An aspartate on a helix of L-rhamnose mutarotase, from the Terrabacteria group, was the landmark of this site: a negative charge on a surface that also offered aromatic strand residues and an acidic loop. The binder facing it was an antibody Fv. Every structure and binding effect here was computed, and none was measured.

The target sequence: MTQRSAFVLRVRPECVDEYVEAHREVWPEMLEALKGAGIRNYTIFRAGSEMFGYFEADDLDAAERYLSQQEICTRWQDAMARLLEERVPDGGPPPLLEVFRLE

The starting antibody: VH: EVQLVQSGAEVKKPGESLKISCKGSGYDFTRGYIAWVRQMPGKGLEWMGMIRPSDSDIRYSPSFQGQVTISADKSITTAYLQWSSLKASDTAMYYCARGPSIWRPRLDYWGQGTLVTVSS VL: DIVMTQTPLSSPVTLGQPASISCRSSQSVSRVFFINELSWLQQRPGQPPRLLIYKVPARISGVPDRFSGSGAGTDFTLKISRVEAEDVGVYYCMQSVKTPYTFGGGTKVEIK

Backbone model:
Amino acid sequence: MTQRSAFVLRVRPECVDEYVEAHREVWPEMLEALKGAGIRNYTIFRAGSEMFGYFEADDLDAAERYLSQQEICTRWQDAMARLLEERVPDGGPPPLLEVFRLE
Amino acid sequence: EVQLVQSGAEVKKPGESLKISCKGSGYDFTRGYIAWVRQMPGKGLEWMGMIRPSDSDIRYSPSFQGQVTISADKSITTAYLQWSSLKASDTAMYYCARGPSIWRPRLDYWGQGTLVTVSS
Amino acid sequence: DIVMTQTPLSSPVTLGQPASISCRSSQSVSRVFFINELSWLQQRPGQPPRLLIYKVPARISGVPDRFSGSGAGTDFTLKISRVEAEDVGVYYCMQSVKTPYTFGGGTKVEIK
Repeated sequence: MTQRSAFVLRVRPECVDEYVEAHREVWPEMLEALKGAGIRNYTIFRAGSEMFGYFEADDLDAAERYLSQQEICTRWQDAMARLLEERVPDGGPPPLLEVFRLE
Repeated sequence: EVQLVQSGAEVKKPGESLKISCKGSGYDFTRGYIAWVRQMPGKGLEWMGMIRPSDSDIRYSPSFQGQVTISADKSITTAYLQWSSLKASDTAMYYCARGPSIWRPRLDYWGQGTLVTVSS
Repeated sequence: DIVMTQTPLSSPVTLGQPASISCRSSQSVSRVFFINELSWLQQRPGQPPRLLIYKVPARISGVPDRFSGSGAGTDFTLKISRVEAEDVGVYYCMQSVKTPYTFGGGTKVEIK
């Protein structure tokens, strides 16, 4: 059935506008890769310099494996990494845990 | 162009101290990190640790914790690897390498290496 | 620590023939949004290592397209479609998912 995932990351304060602008027109090939992975309802919310992402898939592990093999995903993430706050825990931000869902 | 230029080869005796350097140029030295990698003669690569120069966040491999000191001086865009008391088993080639971001933690540019020879 | 196991240890190859190098990690090194990478490095005789491929399958600019990386999760492969004399050297995989970063034991590619 539908699996869900969420994340929080911080953008460098001086780069927030650039991060938002980049997401107004995400590269078409990147969008195709996300659709090909079966990602649905991918939404990013902003509070200040923090970005809260949410997305769904029928098989998150399969989606992760597919996307990790797409060169466009690497190029997109390289482009976005320049905008991100560097002071993070080893291995990146911890995953978010679901505590409530209304069906 | 991104360059990492290391200090020259060293011949030392056991018990002596040593500090070798890695000078970065052609990029913002305060972005990302500098890693140190050991290669013992005829052997593979060993990640020793890294430093993020912007805030001096240092992370050591457990195998090297307490054996060496990693540091950096942002004002001259230079990272350092230091021993307080060398052992013969420290004989190796030492590389510095740059990681462009903690979000892209690959080692994309490498120094030329510093050969350290420790013998009686 | 994440253990990286490379095979084969030595790969003698006839010029113009393909080579294939395998790397297996003790834990998954594939991630969607918080980039953790498997990299492939080349060390030619007497030279420092250089990065060939990062976050499988991305090639570094200037690396010939005869080099390709594939795989996901715990199993990864570097292929050289047609080995040339300049490809002689030792190849290492490296994970940068979690410190300490760790390398495979290396695969020596040589011309037979």

Numbering runs sequentially along each chain. Antibody residues are marked heavy or light, and unmarked residues belong to the target.

That aspartate was Asp78, and at the start it formed a salt bridge with heavy Arg106 and a hydrogen bond with light Tyr54. Nearby, heavy Trp103 lay against Ala81, Leu84, Val88 and Pro93, while light Phe33 reached Phe7 and Tyr42. Each design was made from the best one so far, the parent, and compared with it.

## Design 1

With light Y54G + T99Y, the modelled interaction got weaker. Light Tyr54 had rested on Thr74 and bonded to Asp78, and light Thr99 had held Asp90 through backbone and side chain. Glycine has no side chain and tyrosine is much longer than threonine, so either could have spoiled a polar contact, though no reliable pose emerged. The starting antibody remained the parent.

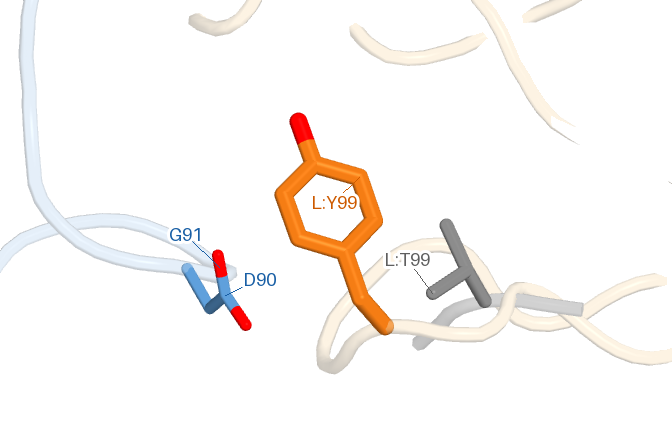
Light T99Y beside Asp90 and Gly91, with the old side chain gray, the new one orange and target residues blue. These views use one predicted model apiece and draw its polar contacts as dashes; the discussion ignores those that don't recur across predictions.

## Design 2

Heavy G32V + light R31S was computed to be strongly unfavorable. Heavy Gly32 had made no steady contact, and light Arg31 had only grazed Glu64 and Gly91. Those contacts did not explain the loss, and the variant could not be placed with confidence.

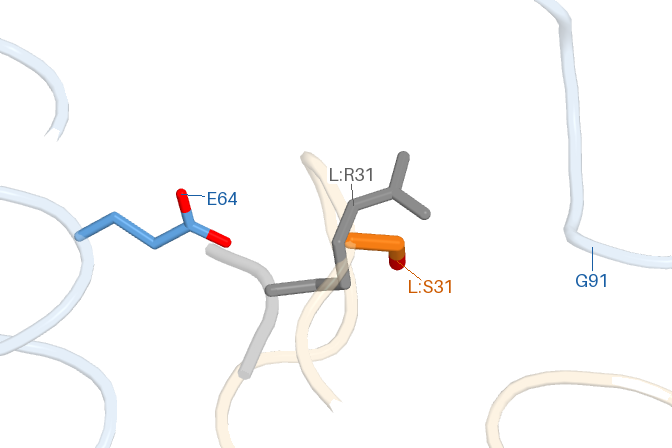
Light R31S, laid onto the parent's pose, near Glu64 and Gly91.

## Design 3

Next came heavy I102K + light V56S, and the modelled interaction got much weaker. Heavy Ile102 had leaned on Glu86 and Val88, its backbone bonding to Glu86, while light Val56 had merely brushed Ser68. You might expect lysine to suit an acidic loop, but nonpolar packing may have mattered more. The new pose was too uncertain to tell.

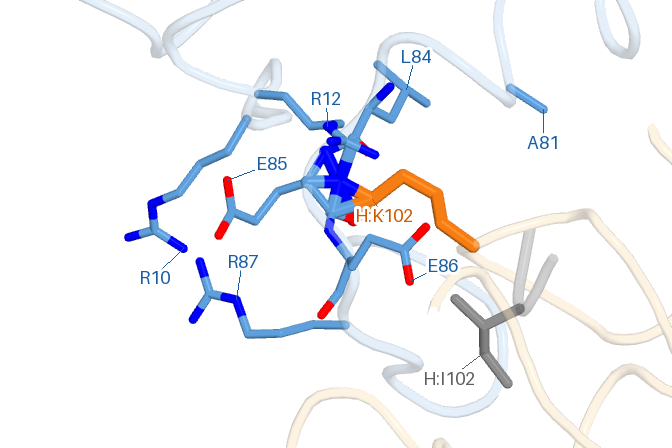
Heavy I102K among target residues including Arg12, Glu85, Glu86 and Arg87.

## Design 4

Heavy R106H + light K55T was computed to be unfavorable. Heavy Arg106 had paired with Asp78, and light Lys55 had bonded to Thr74 and Gln77. Both replacements were shorter and largely uncharged, which plausibly suited this helix less well, although no dependable structure showed it.

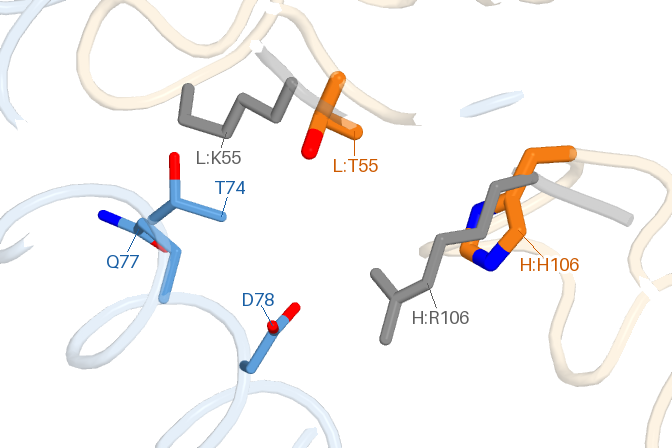
Light K55T + heavy R106H with Thr74, Gln77 and Asp78.

## Design 5

The modelled interaction got far weaker with heavy I102V + light K98I, and the pose became uncertain. Valine is just one carbon smaller than the isoleucine that had met Glu86 and Val88. Light Lys98 had scarcely reached Asp90, but its charge may have helped there, so neither replacement could be blamed alone.

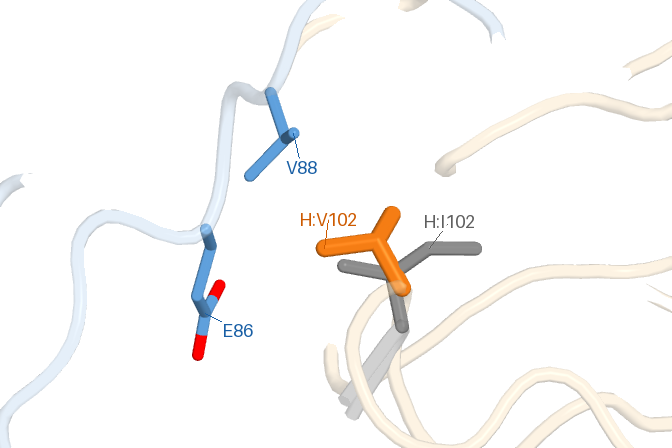
Heavy I102V next to Glu86 and Val88.

## Design 6

Heavy I102M + light S30T was computed to be highly unfavorable, with no trustworthy pose. Light Ser30 had only skimmed Glu64. Lysine, valine and methionine at heavy 102 had now all accompanied large losses, suggesting that isoleucine's shape suited Glu86 and Val88, though each had come with another replacement.

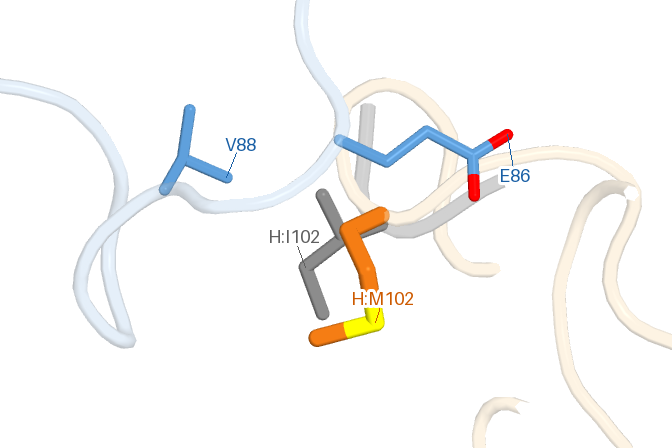
Heavy I102M alongside Glu86 and Val88.

## Design 7

After heavy R52Q + light Y54F, the modelled interaction was much weaker. Phenylalanine kept the ring of light Tyr54 but lacked the hydroxyl for bonding to Asp78. Glutamine removed a charge that had hovered near Glu86 and Arg87. Either loss might have mattered, and the new contacts stayed unresolved.

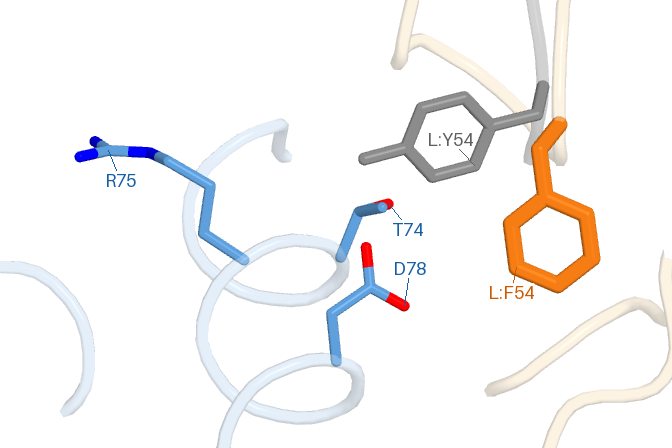
Light Y54F facing Thr74, Arg75 and Asp78.

## Design 8

Heavy W103K + light A58H was computed to be very unfavorable, and gave no convincing pose. Heavy Trp103 had covered a nonpolar patch and bonded to the backbone of Glu85, a role that a slender, charged lysine would probably fill poorly. Histidine may also have crowded Thr74, where light Ala58 had sat.

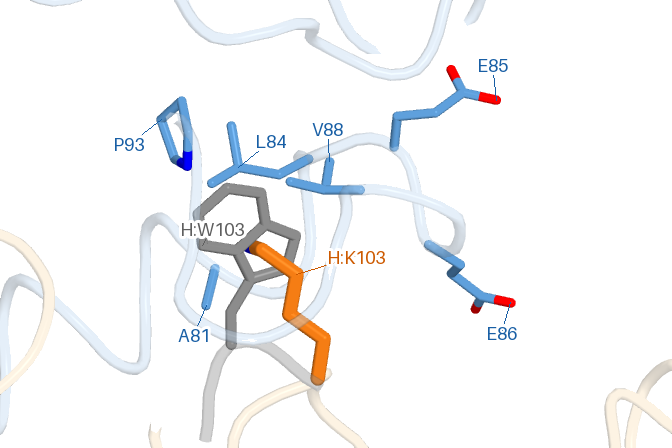
Heavy W103K with Ala81, Leu84, Glu85, Val88 and Pro93.

## Design 9

Heavy R52E + light I35H + light K98N made the modelled interaction far weaker. Light Ile35 had pressed against Gln77, while heavy Arg52 and light Lys98 had lightly touched the acidic loop. Making the antibody more negative near Glu86 and Asp90 could have hurt, as could the polar histidine, but the variant's placement was unsure.

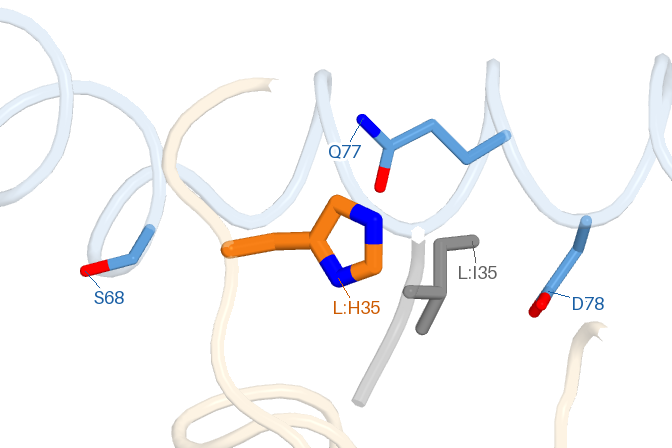
Light I35H, superimposed on the parent's pose, near Ser68, Gln77 and Asp78.

## Design 10

With light R59Y + K98H, the modelled interaction was essentially unchanged. Light Arg59 had hardly met the target, whereas the tyrosine lay against Thr74 and Arg75 and bonded to Asp78. Light His98 stayed peripheral. Heavy Arg104 gained a salt bridge to Asp78, but light Lys55 let go of Thr74 and Gln77. Gains and losses apparently cancelled, and the parent was kept.

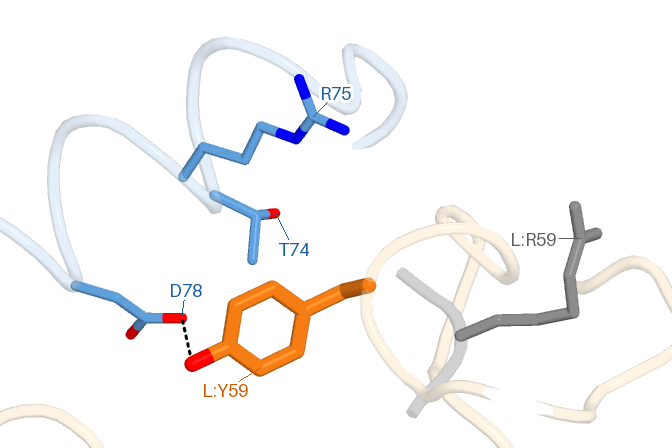
Light R59Y beside Thr74, Arg75 and Asp78.

## Design 11

For heavy R104Q + light V32Y + light A58S, the modelled interaction got stronger. Heavy Gln104 kept the arginine's packing against Asp78 and Ala81 and added a hydrogen bond to Asp78. Light Tyr32 reached Pro93 and bonded to its backbone, where valine had made no lasting contact. Light Ser58 stayed on Thr74 and added a hydrogen bond.

Light Lys55 lost its backbone bond to Thr74, and light Pro57 left Glu71. The new contacts presumably outweighed this, though no single replacement could take the credit. All three were carried forward in the new parent.

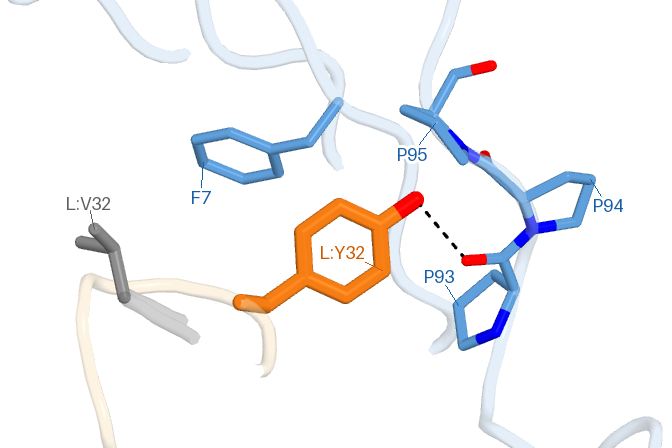
Light V32Y near Phe7, Pro93, Pro94 and Pro95, with the old binder laid onto the new pose.

## Design 12

Heavy R59Y + light F34V + light V97I was computed to be strongly unfavorable. In the new parent, heavy Arg59 had formed a salt bridge with Asp90 and bonded to the Val88 backbone, and light Phe34 had nestled against Phe55, Glu64 and Leu67. Light Val97 had just grazed Gly91. Losing the charge, the large ring or both was a likely cause, though no firm pose confirmed it.

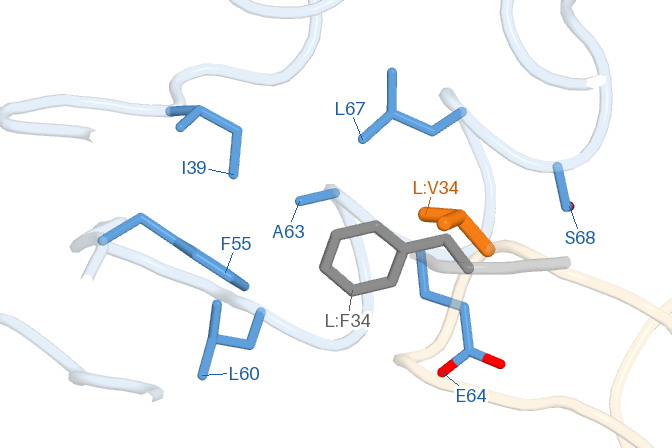
Light F34V, placed on the parent's pose, amid residues including Phe55, Glu64 and Leu67.

## Design 13

The modelled interaction became much weaker with heavy D55Q + Q104H. Heavy Asp55 had sat at the edge of Arg87, and heavy Gln104 had bonded to Asp78. Perhaps the acid offered a useful attraction, or a rigid ring could not mimic the flexible amide. The resulting arrangement was uncertain.

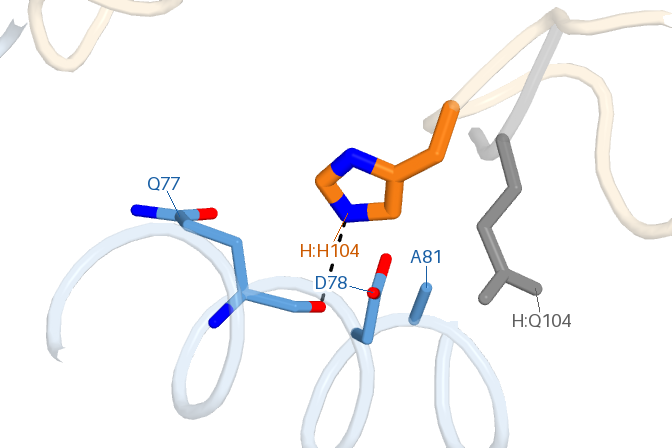
Heavy Q104H with Gln77, Asp78 and Ala81.

## Design 14

Heavy Q104N + light F33Y was computed to be unfavorable. Asparagine, one carbon shorter, lost the bond to Asp78 and only brushed the helix. Light Tyr33 met Ser5 and Leu60 instead of Phe7 and Leu9, and light Phe34 lost contact with Glu64. The added hydroxyl may have been a poor match for the nonpolar strand surface.

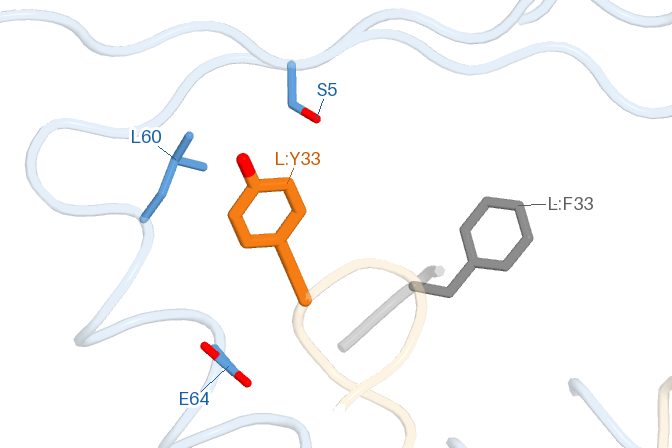
Light F33Y near Ser5, Leu60 and Glu64, with the old binder superimposed on the new pose.

## Design 15

Under heavy G32L + R52K, the modelled interaction got weaker. Heavy Gly32 had grazed Glu86, but leucine found no steady partner. Lysine kept the charge of heavy Arg52 without its bond to the Glu86 backbone. Heavy Ile102 and heavy Trp103 also lost contacts, which seemingly outweighed extra packing by light Phe33.

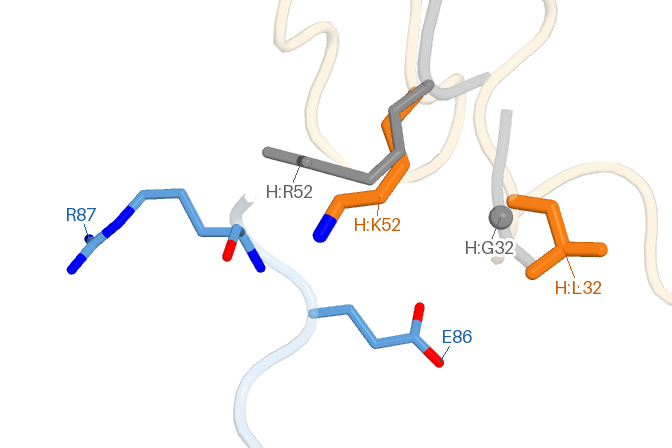
Heavy R52K + G32L beside Glu86 and Arg87.

## Design 16

Light F33L + I60A was computed to be favorable, and became the parent. Leucine kept the phenylalanine's contact with Phe7 but not Leu9, while neighboring light Phe34 gained Ala63. Light position 60 had no steady contact before or after. A smaller nonpolar side chain may have let the loop settle, but the contacts did not clearly explain the gain.

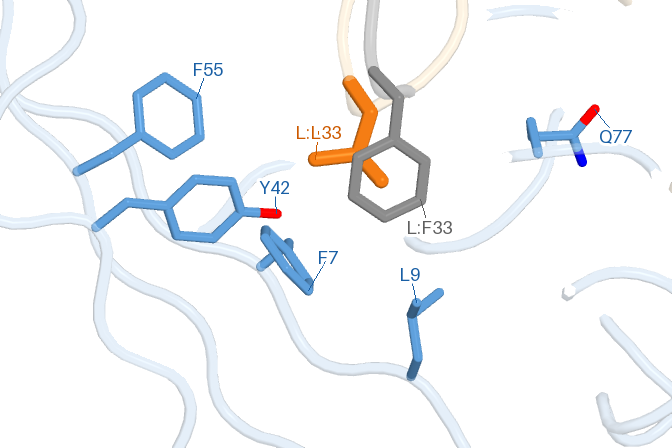
Light F33L among Phe7, Leu9, Tyr42, Phe55 and Gln77.

## Design 17

With light Y32S + F34I + K55T, the modelled interaction got far weaker and the pose became unreliable. In this parent, light Tyr32 had touched Leu9, light Phe34 had covered Phe55, Ala63, Glu64 and Leu67, and light Lys55 had paired with Asp78. Shrinking all three probably sacrificed both packing and charge attraction.

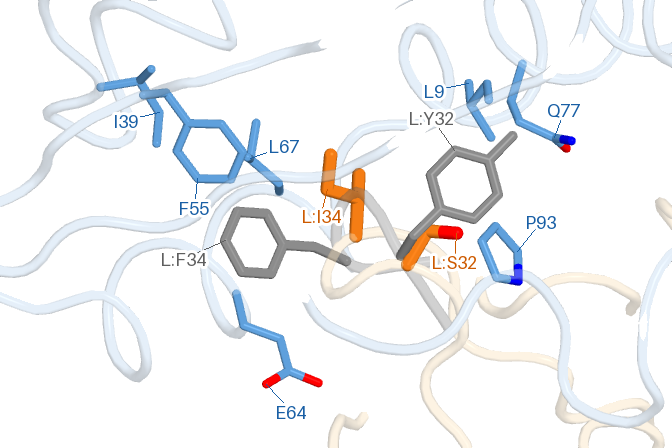
Light F34I + Y32S, laid onto the parent's pose, near residues including Leu9, Phe55, Leu67 and Pro93.

## Design 18

With heavy G99M + light V97L, the modelled interaction got stronger, and both replacements were kept. Where valine had only skimmed the loop, light Leu97 lay against Gly91 and made a backbone-to-backbone hydrogen bond, perhaps helped by its longer reach. Heavy Met99, like the glycine, had no steady contact, though an indirect effect remained possible.

Elsewhere, light Ile35 gained Cys73 and light Asn36 bonded to Ser68, while heavy Ile102 left Val88 and heavy Gln104 lost its hydrogen bond to Asp78.

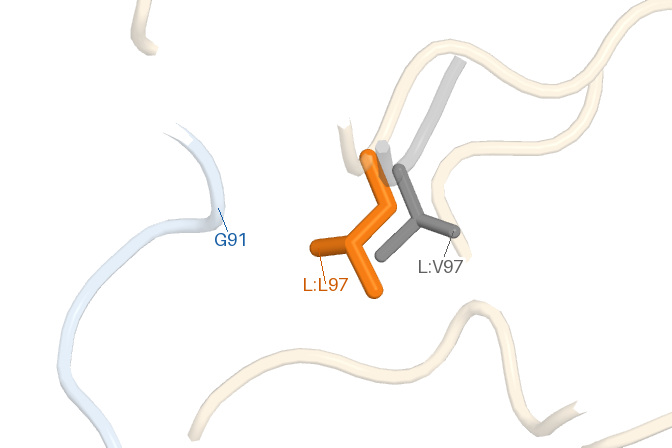
Light V97L next to Gly91.

## The resulting antibody

Design 18 was the best overall, with a confidently modelled interface and a predicted interaction far stronger than at the start. It carried heavy G99M + R104Q and light V32Y + F33L + A58S + I60A + V97L.

Its sequence: VH: EVQLVQSGAEVKKPGESLKISCKGSGYDFTRGYIAWVRQMPGKGLEWMGMIRPSDSDIRYSPSFQGQVTISADKSITTAYLQWSSLKASDTAMYYCARMPSIWQPRLDYWGQGTLVTVSS VL: DIVMTQTPLSSPVTLGQPASISCRSSQSVSRYLFINELSWLQQRPGQPPRLLIYKVPSRASGVPDRFSGSGAGTDFTLKISRVEAEDVGVYYCMQSLKTPYTFGGGTKVEIK

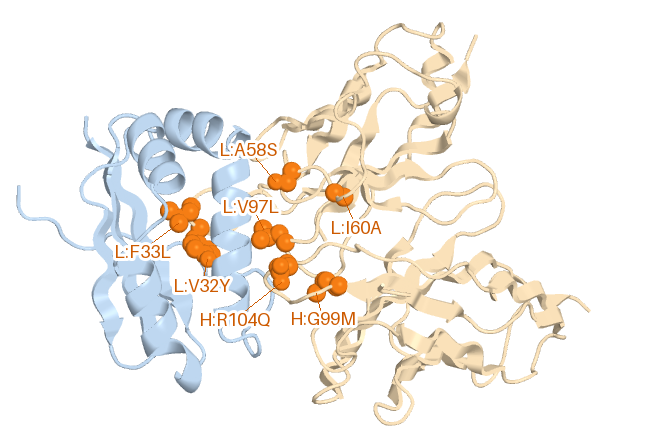
The whole final complex, with the target pale blue, the binder pale orange and side chains that differ from the start as orange spheres.

So what did this target want? The predictions favored nonpolar side chains on its nonpolar surface: heavy Trp103 over Ala81, Leu84, Val88 and Pro93, light Tyr32 and light Leu33 around Phe7, and light Phe34 against Phe55 and Leu67. Along the Asp78 helix, they favored positive charge from heavy Arg106 and light Lys55, glutamine at heavy 104, and light Tyr54 and light Ser58 on Thr74. On the loop, they favored heavy Ile102 at Glu86, heavy Asp55 opposite Arg87, heavy Arg59 and light Thr99 at Asp90, and light Leu97 against Gly91.

Because replacements always came in groups, each preference was an inference. With that caution, the predictions argued against replacing heavy Ile102, giving up the rings of heavy Trp103 or light Phe34, adding a hydroxyl at light 33, or removing the positive partners of Asp78 and Asp90.